User: The target is a LytTR family DNA-binding domain-containing protein from Marinilactibacillus.

Target sequence: MKLKLVEDKSLKEALVSIAYGVYDKHIQRVIDVVEESRLQLKGIVDDCEHPVKIGDIYYVETVENKTFLYTESKVLENKEKLYKLEKLLQETSFVRISKSVLLNMNYLESVRPMHNYRLEAHLKNGEKQVINRHYIQRVKTYLDL

Starting minibinder: QRRISREEILELGREHRERRARAGDDSEDPGDSREDLLLWTADLLADFLEARPDSPRAQRWFRMMSEYFAEMLQ

The predicted pose of the binder on its target:
Amino acid sequence: MKLKLVEDKSLKEALVSIAYGVYDKHIQRVIDVVEESRLQLKGIVDDCEHPVKIGDIYYVETVENKTFLYTESKVLENKEKLYKLEKLLQETSFVRISKSVLLNMNYLESVRPMHNYRLEAHLKNGEKQVINRHYIQRVKTYLDL
Amino acid sequence: QRRISREEILELGREHRERRARAGDDSEDPGDSREDLLLWTADLLADFLEARPDSPRAQRWFRMMSEYFAEMLQ
Repeated sequence: MKLKLVEDKSLKEALVSIAYGVYDKHIQRVIDVVEESRLQLKGIVDDCEHPVKIGDIYYVETVENKTFLYTESKVLENKEKLYKLEKLLQETSFVRISKSVLLNMNYLESVRPMHNYRLEAHLKNGEKQVINRHYIQRVKTYLDL
Repeated sequence: QRRISREEILELGREHRERRARAGDDSEDPGDSREDLLLWTADLLADFLEARPDSPRAQRWFRMMSEYFAEMLQ
């Protein structure tokens, strides 16, 4: 696969063009990255709505029936229920890893086993999350993609 | 830093399945001993190794877990 980078300052956003003879997993991976970069969720801070690119979200967590988006710099509220966000993010790198957490698998650095058949996910920002045993099948489903 | 072999993982995973079958255990929350955790983790890795050896995502998962697994084997 060849790569050519062309700077064009007239563009408002980057353009990705793929010319291929055989549609394979490498082509699909590039498409997934482009599609993921375009999807945004509404994040609420101080009663103001902001668009949040899902590629900037480390994980989504529900706390006391409120849903929060965790990014490098901010924690923002989203008004949707976690199960609806799970459906919306179904073809992305987000995987439900517990009753309360959707994890962006792109931010996973390493995994360590824990007691009671749980896995400790170590994120690239130094945070840790727990993958509950009952959600490991969803991780397996993600790996099939 | 010891590297666990594919054959060692498959053997440990088979041991886990055999222990559960012999005990008749249908609980999803078995004991939490270090040995139980090690055998369960090996069974999980064996699943990935057998089902999806060519998947880049599965290979990444295997690498992440195998480093930690090697520490557990002493």

Advisor: All structures and binding effects here are computed, not measured.

User: In the first round, should tyrosine in place of the binder's Arg57 be avoided?

Advisor: Yes, predicted binding drops. Arg57, on helix 3, hydrogen-bonds to the backbone of target Tyr142 and lies against Tyr142, Leu143 and Leu145. The tyrosine variant cannot be placed reliably, so the cause is unclear. The starting design stays.

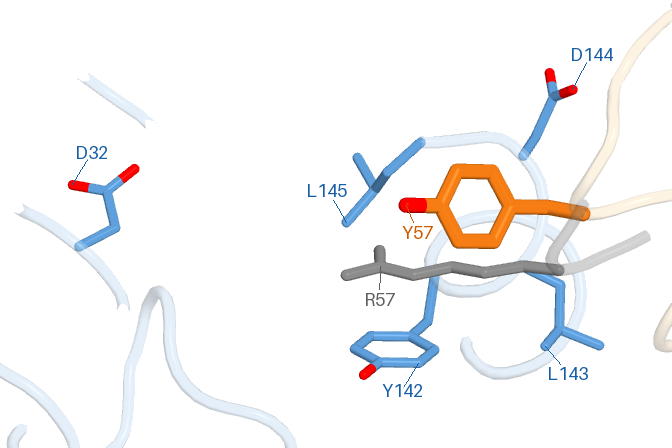
Tyrosine (orange) in place of Arg57 (gray), with target residues including Tyr142, Leu143 and Leu145 in blue. Dashes in these pictures mark polar contacts in a single prediction; a bond that most other predictions lack is treated as absent in the text.

User: Explain what lysine in place of Arg57 does to binding.

Advisor: It greatly enhances predicted binding and becomes the running best. Lysine keeps the hydrogen bond and the packing on target Tyr142 and Leu143, while binder Pro53 takes over Leu145. Its slimmer charged tip may fit better, though the contacts hardly explain so large a gain.

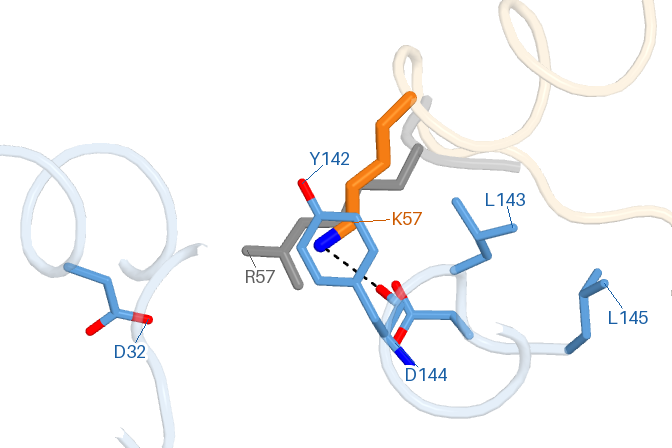
Lysine in place of Arg57, with target Tyr142, Leu143 and Leu145.

User: How do glycine in place of Ser27, phenylalanine in place of Leu44 and lysine in place of Arg60 look together?

Advisor: Promising: predicted binding improves, and all three carry forward. On helix 2, Leu44 rests on target Pro113, whereas phenylalanine reaches Leu119, Ile136 and Lys140, plausibly covering more nonpolar surface. Gly27 only grazes target Arg133, and Lys60 keeps the hydrogen bond to target Leu108 but not Glu109. This round alone cannot assign credit.

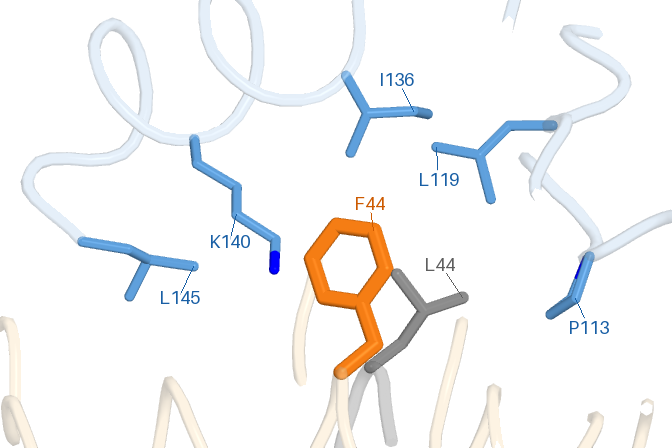
Phenylalanine in place of Leu44, with target Pro113, Leu119, Ile136 and Lys140.

User: Should serine in place of Gly27, with leucine in place of Phe44, be avoided?

Advisor: Yes, modelled binding falls, so neither is kept. Either loop residue merely brushes target Arg133. Leucine retreats from target Leu119, Ile136 and Lys140 to Pro113, making it the likelier cause.

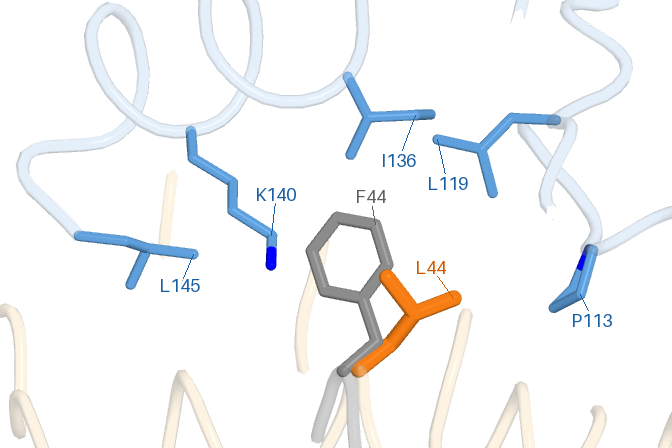
Leucine in place of Phe44, with target Pro113, Leu119, Ile136 and Lys140.

User: Explain the combined effect of valine in place of Leu37, methionine in place of Trp40 and isoleucine in place of Lys57.

Advisor: They impair predicted binding and are dropped. Both helix 2 replacements keep their partners within the target's Pro113 to Leu119 stretch. Isoleucine packs on target Tyr142 and Leu143 but cannot supply lysine's hydrogen bond. That loss may matter, as may the smaller side chains.

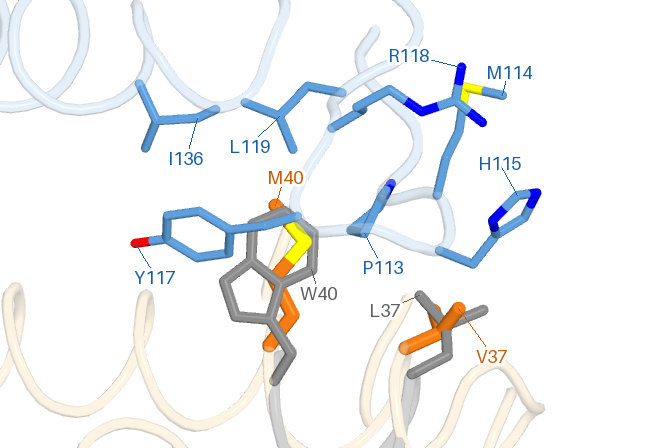
Methionine in place of Trp40 and valine in place of Leu37, with target Pro113, Met114, Tyr117 and Leu119.

User: How does leucine in place of Phe44 look alone?

Advisor: Poor; predicted binding deteriorates, so Phe44 stays. Leucine again trades target Leu119, Ile136 and Lys140 for Pro113. With the change isolated, the inference is firmer that this patch favors the larger aromatic ring.

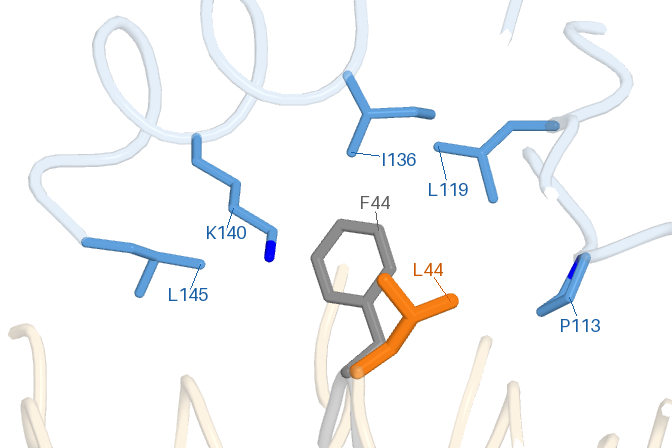
Leucine in place of Phe44, with target Pro113, Leu119, Ile136 and Lys140.

User: Should methionine in place of Arg20 be avoided?

Advisor: Not necessarily; it is predicted to be about neutral, and Arg20 stays. Both helix 1 side chains lean on target Tyr117. Methionine removes a positive charge near target Arg133, so that repulsion apparently costs little.

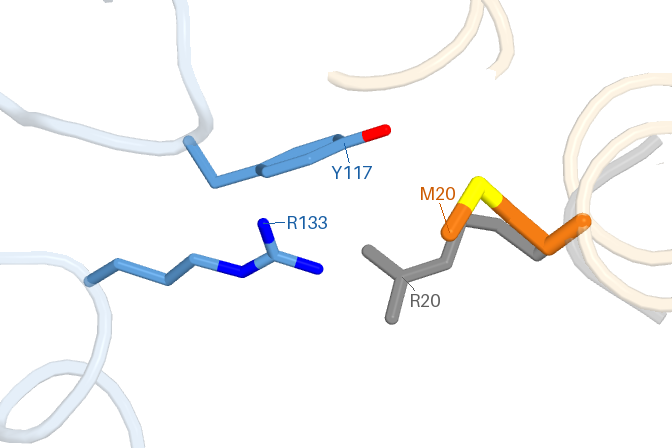
Methionine in place of Arg20, with target Tyr117 and Arg133.

User: Explain what tyrosine in place of Asp47 does.

Advisor: It weakens computed binding and is not kept. Asp47, on helix 2, forms a salt bridge with target Lys140. Tyrosine hydrogen-bonds to that lysine and packs against it, but its bulky, uncharged ring seems a poorer match.

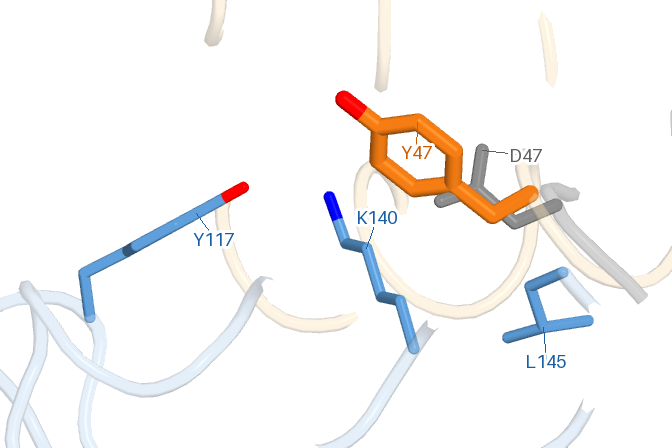
Tyrosine in place of Asp47, with target Tyr117, Lys140 and Leu145.

User: How does asparagine in place of Asp32 look?

Advisor: Unremarkable, with predicted binding essentially unchanged, so Asp32 remains. This loop position hydrogen-bonds to target His115 through its own backbone, which either residue can do.

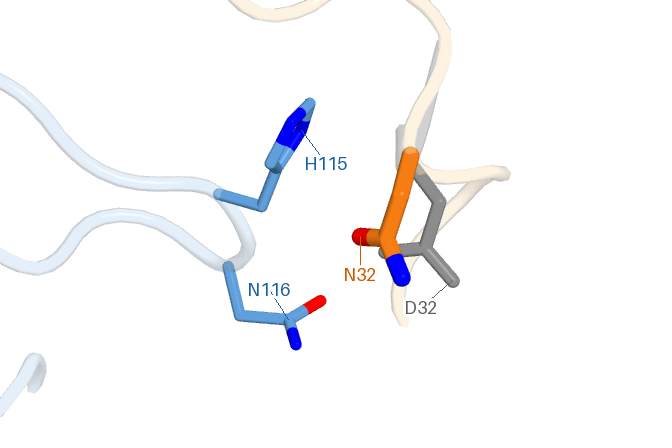
Asparagine in place of Asp32, with target His115 and Asn116.

User: Should glutamate in place of Asp29 be avoided?

Advisor: Not necessarily; the prediction hardly moves, and the running best stands. Asp29 lies against target Tyr117, while the longer glutamate only skims Asn116 and Arg133. This loop contact seems dispensable.

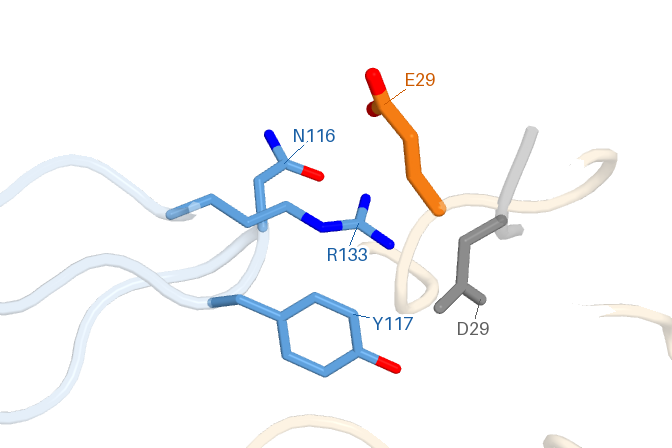
Glutamate in place of Asp29, with target Asn116, Tyr117 and Arg133.

User: Explain what happens with glutamine in place of Ser55, threonine in place of Pro56 and phenylalanine in place of Met65.

Advisor: Predicted binding suffers, and the set is dropped. On helix 3, Phe65 extends methionine's contact with target Pro113 to Val111, Arg112 and Leu119. Gln55 gains a hydrogen bond to target Asp144's backbone, and position 56 stays off the interface. However, binder Lys60 loses its bond to target Leu108, and binder Leu37 leaves His115. The ring may displace its neighbors, but it is not tested alone.

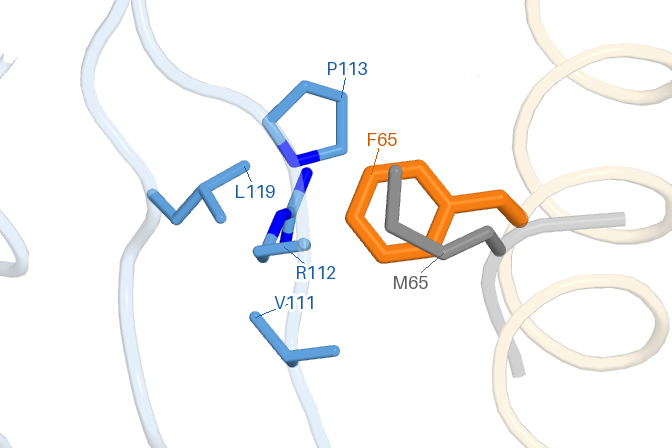
Phenylalanine in place of Met65, with target Val111, Arg112, Pro113 and Leu119.

User: How do methionine in place of Leu37 and phenylalanine in place of Trp40 look?

Advisor: Promising: modelled binding improves, giving a new running best. Phe40 keeps tryptophan's target partners, Pro113, Tyr117, Arg118 and Leu119, while Met37 holds Pro113 and Met114 but releases His115. Binder Asp43 gains a salt bridge to target Lys140, and binder Phe44 reaches Leu143. The pair may let helix 2 settle more snugly.

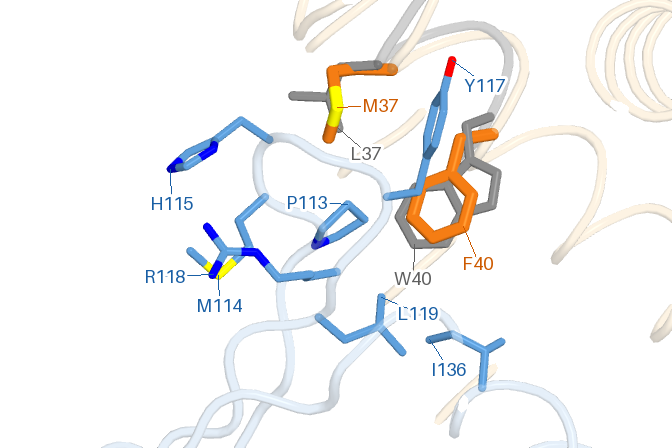
Phenylalanine in place of Trp40 and methionine in place of Leu37, with target Pro113, Met114, Tyr117 and Leu119.

User: Should leucine in place of Met37, methionine in place of Pro53 and tyrosine in place of Met64 be avoided?

Advisor: As a set, yes: predicted binding drops, so none is kept. Leu37 loses target Pro113, and Met53 gives up the loop's contact with target Leu145. Tyr64 still packs on target Ser110 and Val111 and hydrogen-bonds to Glu109's backbone, but binder Lys60 loses its bond there. The lost packing may outweigh the gains.

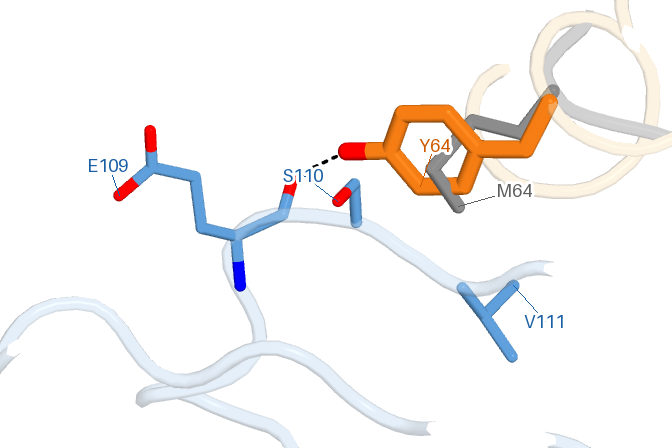
Tyrosine in place of Met64, with target Glu109, Ser110 and Val111.

User: Explain the effect of proline in place of Glu28, leucine in place of Phe44 and asparagine in place of Ser55.

Advisor: They severely impair predicted binding and are discarded. Phe44 spans target Leu119, Ile136, Lys140, Leu143 and Leu145, whereas leucine makes only glancing contact, and binder Asp43 loses its salt bridge. Position 28 has no lasting contact either way, and Asn55 adds a hydrogen bond to target Leu143's backbone. Leucine probably contributes, given its effect alone, but may not explain the whole fall.

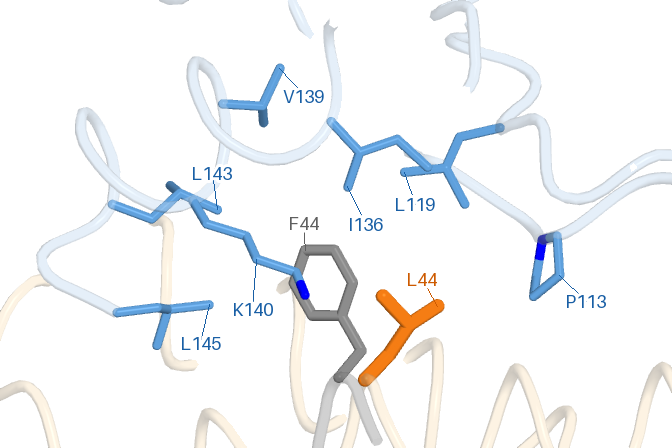
Leucine in place of Phe44, with target Leu119, Ile136, Lys140, Leu143 and Leu145.

User: How do tyrosine in place of Arg20, isoleucine in place of Trp61 and phenylalanine in place of Tyr68 look?

Advisor: Very poor; predicted binding deteriorates sharply, and the running best holds. Trp61, on helix 3, nestles among target Met105, Leu108, Val111, Leu119, Val139 and Leu143, while isoleucine reaches only Leu143. Tyr20 gains a hydrogen bond to target Arg133, and Phe68 keeps tyrosine's contacts. The emptied hydrophobic pocket is the likeliest cause, though it is not isolated.

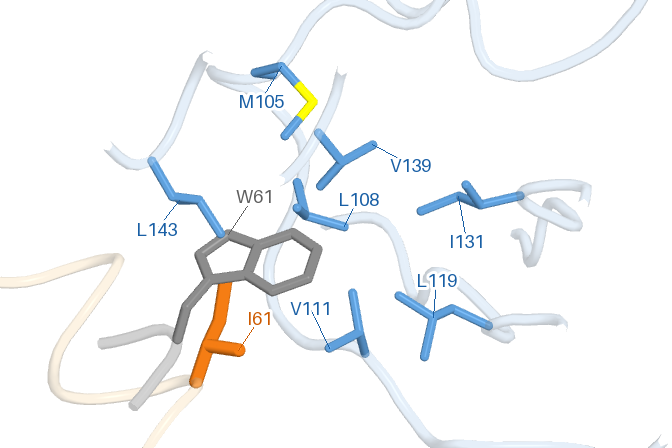
Isoleucine in place of Trp61, with target Met105, Leu108, Val111, Leu119, Val139 and Leu143.

User: Should leucine in place of Thr41, glutamine in place of Asp47 and tryptophan in place of Tyr68 be avoided?

Advisor: Not necessarily; together they are predicted to be about neutral, and they are not adopted. Leu41 sits more firmly on target Pro113, and Trp68 adds a hydrogen bond to target Val111's backbone. Gln47 still packs on target Lys140 but forfeits the salt bridge, while binder Phe40 and Met65 lose Pro113. Gains and losses may cancel.

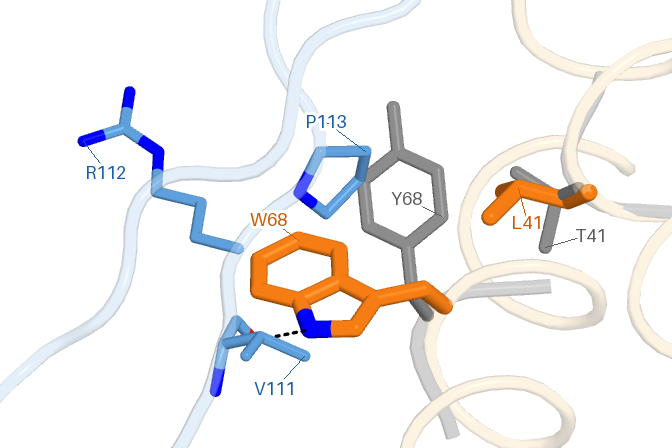
Tryptophan in place of Tyr68 and leucine in place of Thr41, with target Val111, Arg112 and Pro113.

User: Which design is best overall?

Advisor: The one carrying Gly27, Met37, Phe40, Phe44, Lys57 and Lys60, which is predicted to bind far better than the start.

Final sequence: QRRISREEILELGREHRERRARAGDDGEDPGDSREDMLLFTADFLADFLEARPDSPKAQKWFRMMSEYFAEMLQ

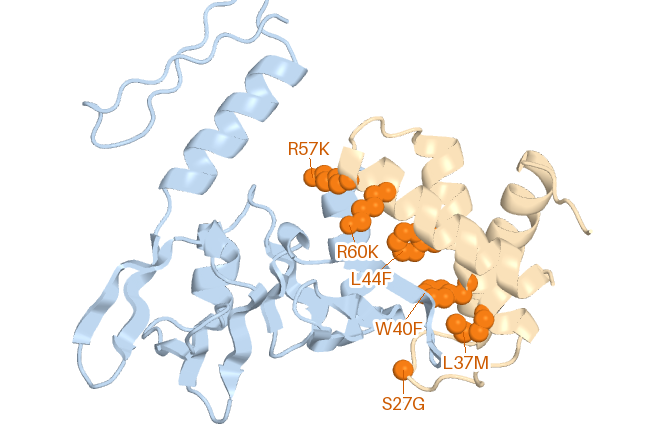
The final complex, with the target pale blue, the binder pale orange and side chains that differ from the start as orange spheres.

User: What does this target want from a binder?

Advisor: The predictions favor aromatic anchors on binder helices 2 and 3: Phe44 across target Leu119, Ile136 and Lys140, Trp61 in the pocket around Val111 and Leu143, and Phe40, paired with Met37, along the Pro113 to Leu119 stretch. They also favor lysine at binder position 57, bonding to target Tyr142's backbone, and aspartates at 43 and 47 facing Lys140, although the bridge from 47 can be lost in a neutral combination. Binder positions 20, 29 and 32 tolerate the replacements tried.

The predictions argue against leucine at 44, tyrosine at 47 or 57 and, from combined changes only, shrinking Trp61. Added hydrogen bonds or bulk bring no reliable predicted gain when existing contacts are lost along the way.